# Minibinder mutations against a KaiB domain-containing protein

The target was a KaiB domain-containing protein from Hyphomicrobiales.

Target sequence: MSPSLDMNATGARCRLELYVAGDTLNSRRAAQNLKRLMEDLIEPVTVTTVDVLKEPKLAFEQGIFVTPSLIARDGERMSLVIGDLSDQELVVRSLEPLGLIANRRP

Starting binder: SSQSEDFSEKEIAAIRALIIDMPPFPEDMEKKLELKIDVARILKENGEYSDEFREKAKEMIDRFEGYLKEFREKLDELREVLQ

All structures and effects described here were computed, and none was confirmed by experiment.

## The binder's N-terminus and the loop after helix 1

Trial 1 introduced Q3S, and the predicted effect was neutral. Neither glutamine nor serine at this position in the binder's N-terminal loop made steady contact with the target. The backbone of binder Glu5 gained a hydrogen bond to target Lys57, with no evident benefit, and the starting design remained the incumbent.

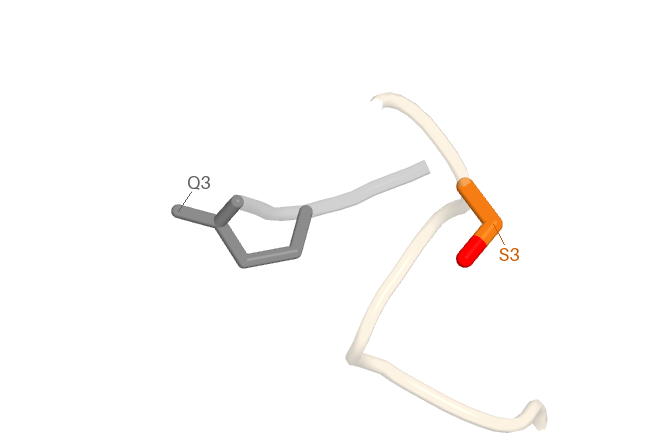
Q3S with the old binder laid onto the new pose, in the close-up colours of gray for the old side chain, orange for the new and blue for target residues, none of which is near enough to draw here. Here and below, any dashes link polar atoms that lie close in one sampled model; the description keeps to bonds found in a majority of the models.

Trial 2 combined F7P, R16H, I19M and M22A, and ranked worse. In the N-terminal loop, binder Phe7 had rested against target Lys57 and Phe60, whereas proline reached only Lys57. On helix 1, binder Arg16 had lain across target Leu53 and Pro56 and hydrogen-bonded to the Leu53 backbone; the shorter histidine merely grazed Leu53.

In the following loop, the new Met19 kept isoleucine's contact with target Val52 and added Phe65. Ala22 preserved methionine's hydrogen bonds to target Asn26 and Thr67, which used the binder's backbone, although binder Asp21 lost its bond to Thr67. The losses at positions 7 and 16 were plausible causes, but neither was tested alone.

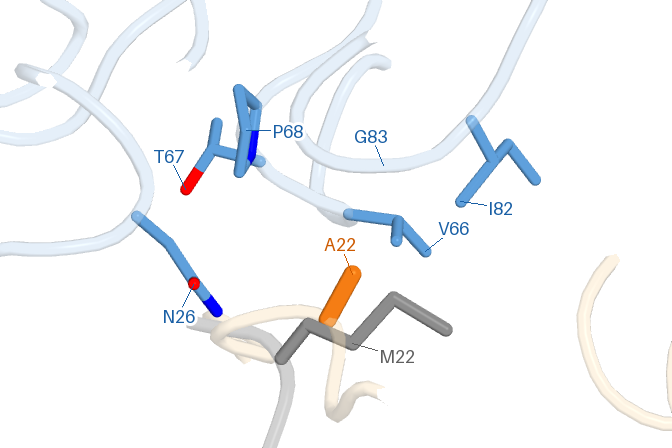
M22A with target Asn26, Val66, Thr67, Pro68, Ile82 and Gly83.

## Helix 3 and the backbone pairing at binder Ile20

With F53A in trial 3, predicted affinity fell. Binder Phe53, on helix 3, had packed against target Phe60, and alanine's methyl group made no lasting contact. A new contact between binder Asp21 and target Ala21 did not compensate. This single mutation suggested that position 53 needed enough hydrophobic bulk to help cover the target's aromatic ring.

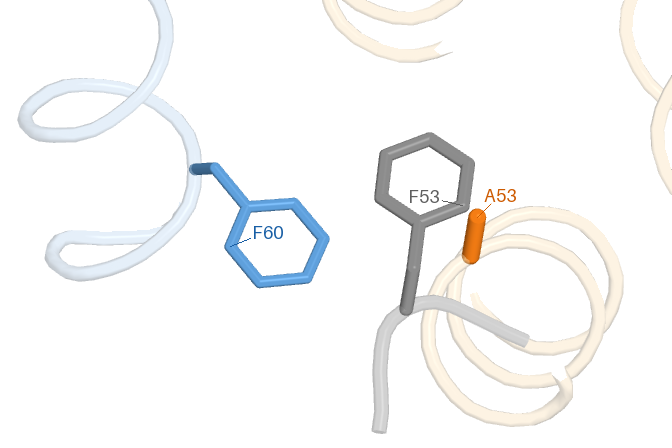
F53A with target Phe60.

Trial 4 made Y67F, and the predicted effect was positive. Further along helix 3, binder Tyr67 had only brushed target Ile82, while phenylalanine settled against it. The two residues differ by a hydroxyl, which is costly to bury without a hydrogen-bonding partner, so removing it probably suited this nonpolar spot. The Phe67 design became the incumbent.

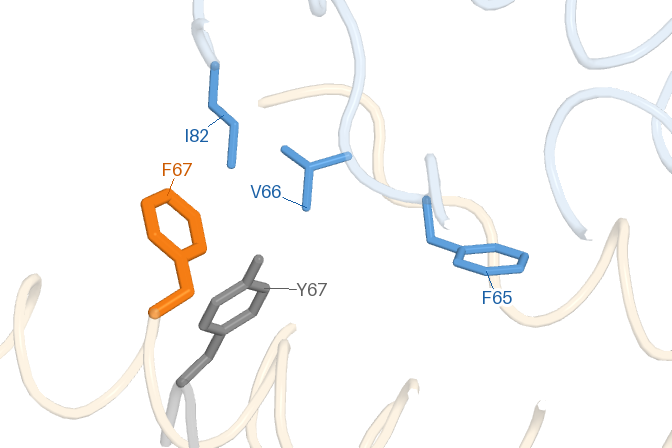
Y67F with target Phe65, Val66 and Ile82.

Trial 5 paired I20A with F53T, and predicted affinity fell sharply. The complex could not be modelled reliably, so only the old contacts could be read. Binder Ile20 had paired its backbone with those of target Phe65 and Thr67 while its side chain leaned on Val66. Alanine can make the same hydrogen bonds, but it favors extended backbone conformations less than isoleucine does. Threonine also took away the ring that had met target Phe60, so either mutation could have contributed.

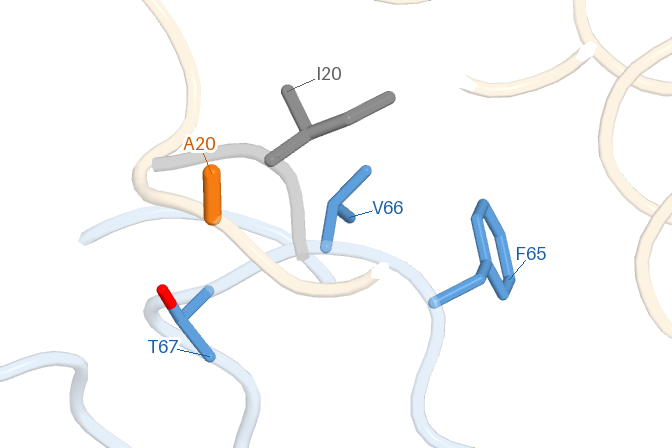
I20A with target Phe65, Val66 and Thr67.

F7L, L18V, I20L and F64W came together in trial 6, which ranked far worse. Again there was no trustworthy binding geometry. In the incumbent, binder Phe7 had contacted target Lys57 and Phe60, Leu18 on helix 1 had skimmed Phe65, Ile20 had held the backbone pairing, and Phe64 on helix 3 had sat against Phe65. All the replacements were hydrophobic, which suggested that size and branching mattered too, though no one mutation could be blamed.

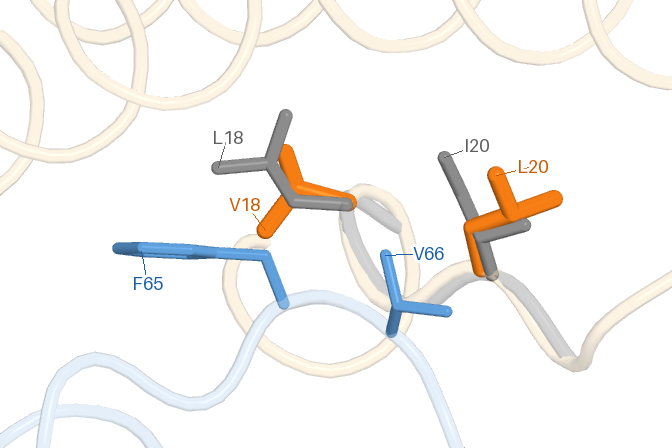
I20L and L18V with target Phe65 and Val66.

## The N-terminal tail and the patches around target Phe65 and Pro56

Trial 7 repeated Q3S, now on the Phe67 incumbent, and predicted affinity held steady. As before, neither side chain engaged the target, and the mutation was not kept.

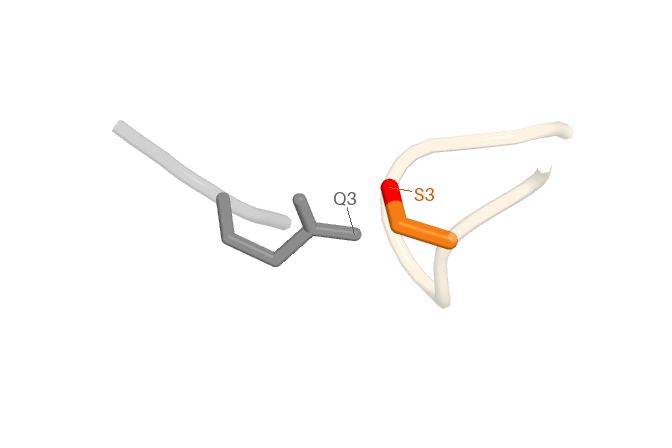
Q3S with the old binder laid onto the new pose and no target residue within drawing distance.

For M60V and F67L in trial 8, the predicted effect was positive. Both lay on helix 3. Binder Val60 contacted target Phe60 and Phe65 just as methionine had, but with a shorter, less flexible side chain. Leu67 touched target Val66 and Ile82 only lightly, giving up phenylalanine's firmer hold on Ile82, while binder Arg63 gained packing against target Gly63.

Smaller side chains may have let the helix seat better, but the contacts did not clearly explain the gain, and neither mutation was isolated. Close packing on Ile82 was apparently dispensable here. Both mutations entered the incumbent.

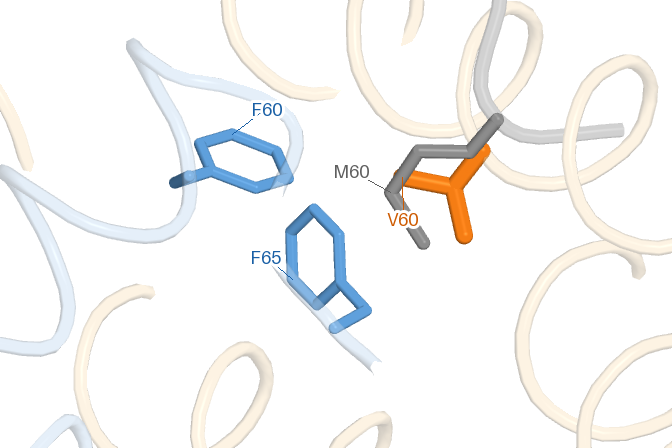
M60V with target Phe60 and Phe65.

S2N, in trial 9, left the ranking essentially unchanged. It exchanged one small polar residue for another in the binder's tail, where neither stayed in contact with the target. The incumbent kept Ser2.

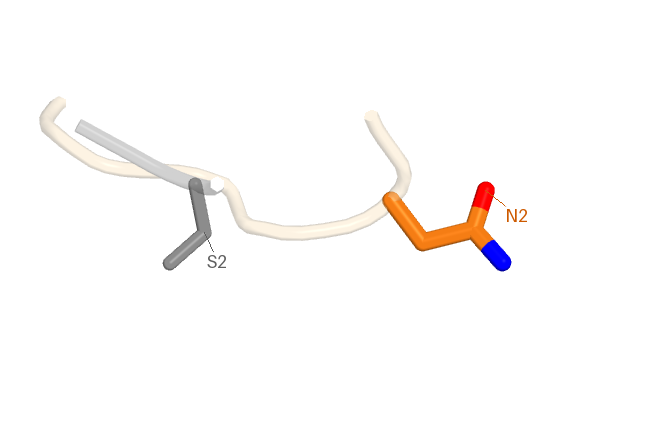
S2N with the old binder laid onto the new pose and no target residue close enough to show.

Trial 10 brought F53R and F64L, and the predicted effect was strongly negative. Binder Arg53 failed to maintain phenylalanine's contact with target Phe60, whereas Leu64 still packed against target Phe65. Arginine is long, but its charged tip tends to seek water, making it a doubtful substitute in a hydrophobic cluster. The lost contact echoed F53A, although the smaller side chain at position 64 may have added to the damage.

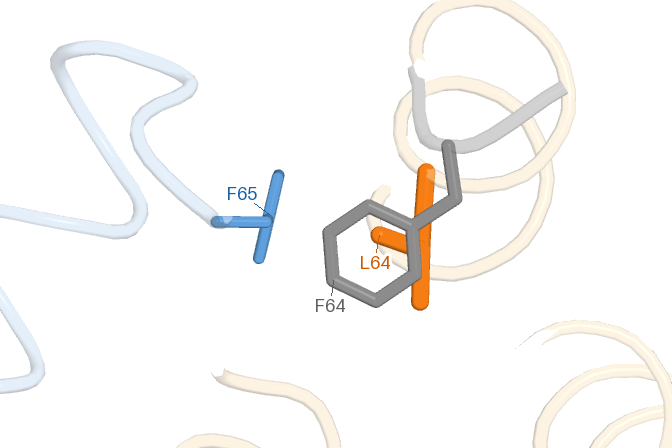
F64L with target Phe65, the old binder laid onto the new pose.

Predicted affinity fell in trial 11, which combined I12Q and L67V. On helix 1, binder Gln12 still lay against target Pro56, but it offered a polar amide where isoleucine had offered only hydrocarbon. Val67 lost even leucine's light touch on target Val66 and Ile82, and binder Arg63 no longer packed against target Gly63. Poorer chemistry beside the proline ring and shorter reach from helix 3 were both possible explanations.

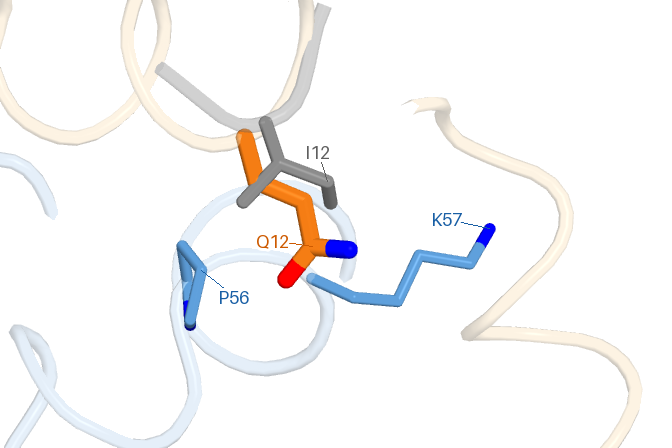
I12Q with target Pro56 and Lys57.

## Target Val66, Gly63 and the surroundings of Phe60

Trial 12 tested M29V with K56Y and ranked much worse. Binder Met29 had reached from helix 2 to target Val66, which valine did not do. On helix 3, Tyr56 retained lysine's contact with target Phe60 and added Phe65, and binder Met22 picked up Val66.

Elsewhere, binder Phe7 lost target Lys57, Leu18 lost Phe65 and Ile20 lost Val66. Such scattered changes suggested a shift in how the binder sat, perhaps to accommodate the bulky tyrosine, though its role could not be separated from that of M29V.

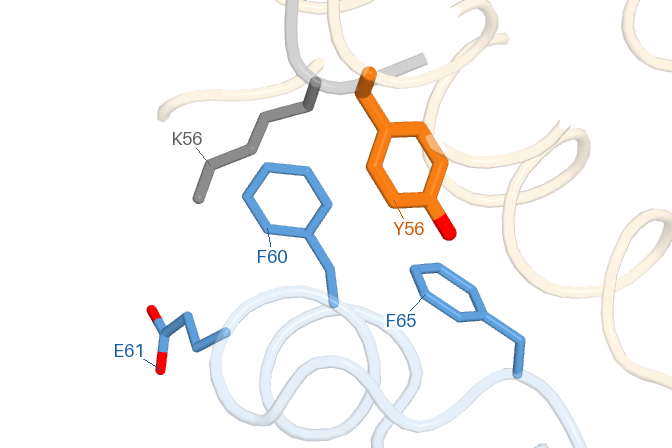
K56Y with target Phe60, Glu61 and Phe65.

Trial 13 introduced I19Y, I20T, M29I and L67A, and predicted affinity dropped steeply. No dependable pose emerged. Previously, binder Ile19 had packed against target Val52, Ile20 had made the backbone pairing, Met29 had met Val66, and Leu67 had grazed Val66 and Ile82. Threonine retained isoleucine's branching but made position 20 more polar, and tyrosine added bulk next door. Alanine, leucine and threonine at position 20 had now each accompanied a loss of the modelled pose, which pointed to a need for isoleucine, though always with other mutations present.

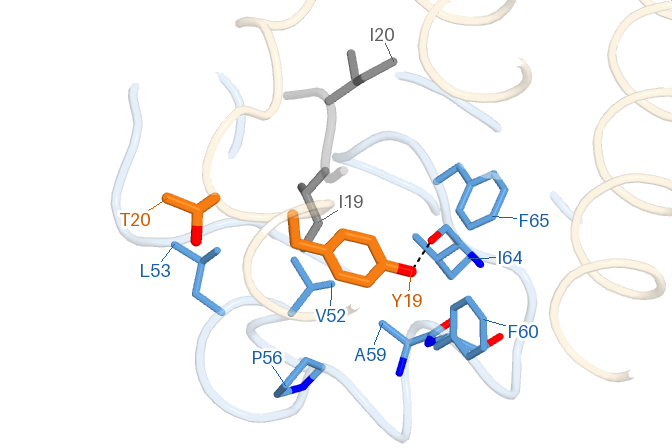
I19Y and I20T with target Val52, Leu53, Pro56, Ala59, Phe60, Ile64 and Phe65.

With S4D and R63Y in trial 14, the predicted effect was negligible. Binder Ser4 had only skimmed target Lys57, and aspartate formed no stable contact despite its complementary charge. On helix 3, Tyr63 gave up arginine's packing and backbone hydrogen bond at target Gly63 for faint contacts with Phe65 and Ile82. That hydrogen bond therefore seemed nonessential. Neither mutation was carried forward.

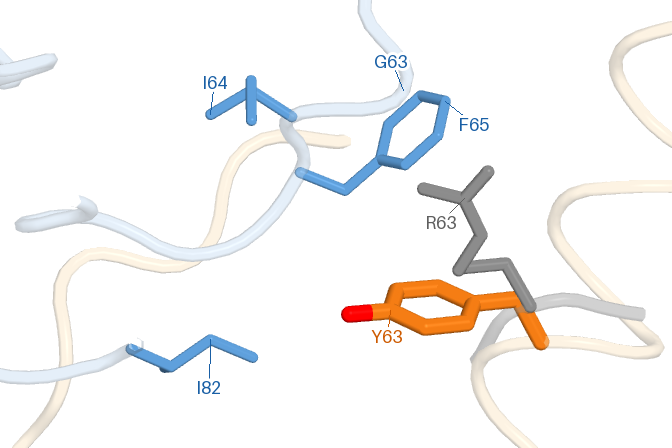
R63Y with target Gly63, Ile64, Phe65 and Ile82.

Trial 15 combined Q3S, I12L, K32A and F53L, and predicted affinity rose. Binder positions 3 and 32, the latter on helix 2, had no steady target contact before or after. Leu12 kept isoleucine's place against target Pro56, and binder Leu53 preserved the contact with target Phe60 that alanine and arginine had lost, so an aromatic ring was not required there.

Helix 3 also engaged more broadly: binder Glu52 met target Phe60, Lys56 met Phe65 and Phe64 met Val66. Meanwhile, binder Ile20 and Met29 lost their packing against Val66. The leucines may have allowed a better fit, but no mutation could be credited individually, and Q3S alone had been neutral. All four passed into the incumbent.

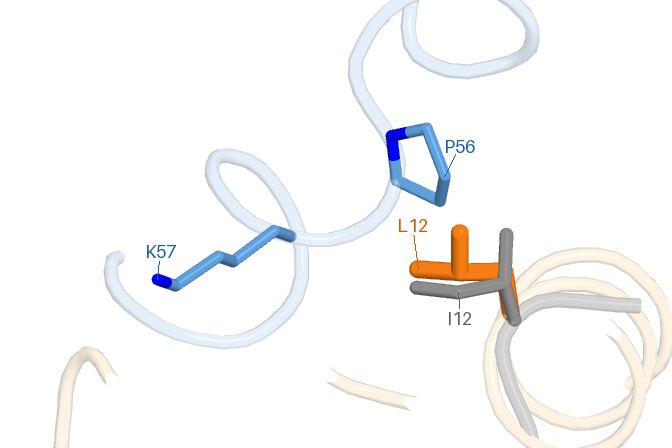
I12L with target Pro56 and Lys57.

S4Y, F7R, I15E and E52P made up trial 16, and the predicted effect was heavily negative. Binder Tyr4 lost serine's slight touch on target Lys57, and Arg7 kept none of phenylalanine's contacts with Lys57 and Phe60. On helix 1, Ile15 had packed against target Pro56 and Phe60; glutamate contacted Pro56 and Lys57 instead. Pro52 lost its contact with Phe60 and, lacking a backbone NH, may have distorted helix 3.

Binder Leu53 also left target Phe60, Leu18 moved from Phe65 to Phe60, Ile19 gained Pro56 and Phe60, and Asp21 stopped packing against Asn26. The cluster around target Phe60 had rearranged, plausibly because charges replaced hydrophobic side chains beside a disturbed helix.

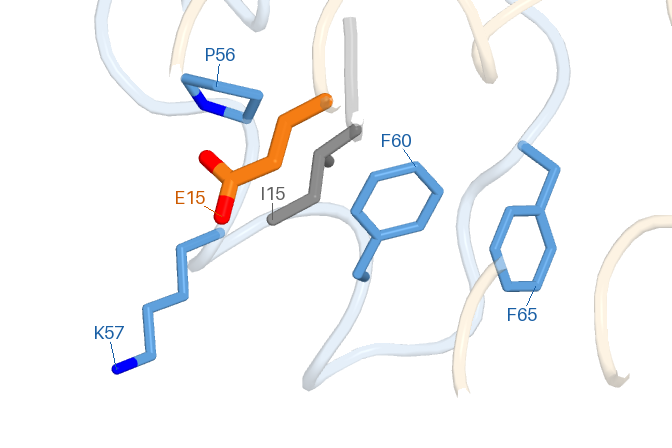
I15E with target Pro56, Lys57, Phe60 and Phe65.

## The interface as a whole

The best design was the one from trial 15. It carried Q3S, I12L, K32A, F53L, M60V and Y67L relative to the start, ranked far better than that design, and had a confidently modelled interface.

Final binder: SSSSEDFSEKELAAIRALIIDMPPFPEDMEKALELKIDVARILKENGEYSDELREKAKEVIDRFEGLLKEFREKLDELREVLQ

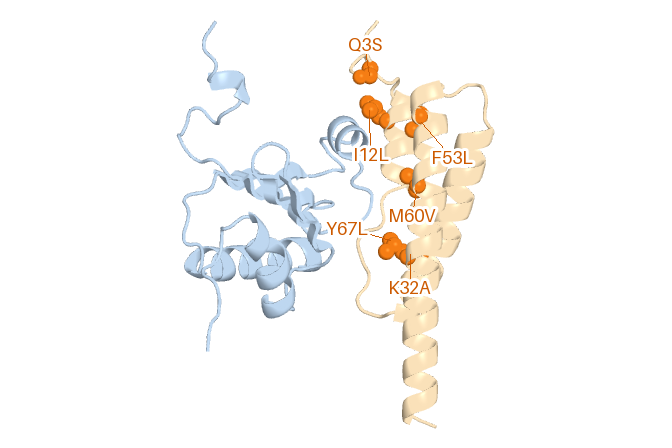
The whole final complex, with the target in pale blue, the binder in pale orange and side chains that differ from the start as orange spheres.

The predictions favored a binder that covered target Pro56, Phe60 and Phe65 with well-fitted hydrophobic side chains. On the binder, that meant Phe7 and Ile15 around Phe60, leucine or isoleucine at position 12 against Pro56, and Leu18, Val60 and Phe64 against Phe65. The clearest single-mutation evidence concerned binder position 53, where the predictions favored enough nonpolar bulk to reach Phe60, and position 67, where they preferred phenylalanine to tyrosine. Leucine served at both in the best design.

They also favored preserving the binder's loop from Ile19 to Met22, especially Ile20. This loop paired with the backbone of target Phe65 and Thr67 and hydrogen-bonded to Asn26, while nearby binder Arg16 held the backbone of target Leu53. Binder positions 2 to 4 and 63 appeared tolerant.

The predictions argued against alanine at binder position 53. Less certainly, because these mutations came in combinations, they disfavored replacing Ile20, putting polar or charged residues at positions 7, 12, 15 and 53, adding tyrosine at 56, shrinking 67 below leucine, and placing proline in helix 3.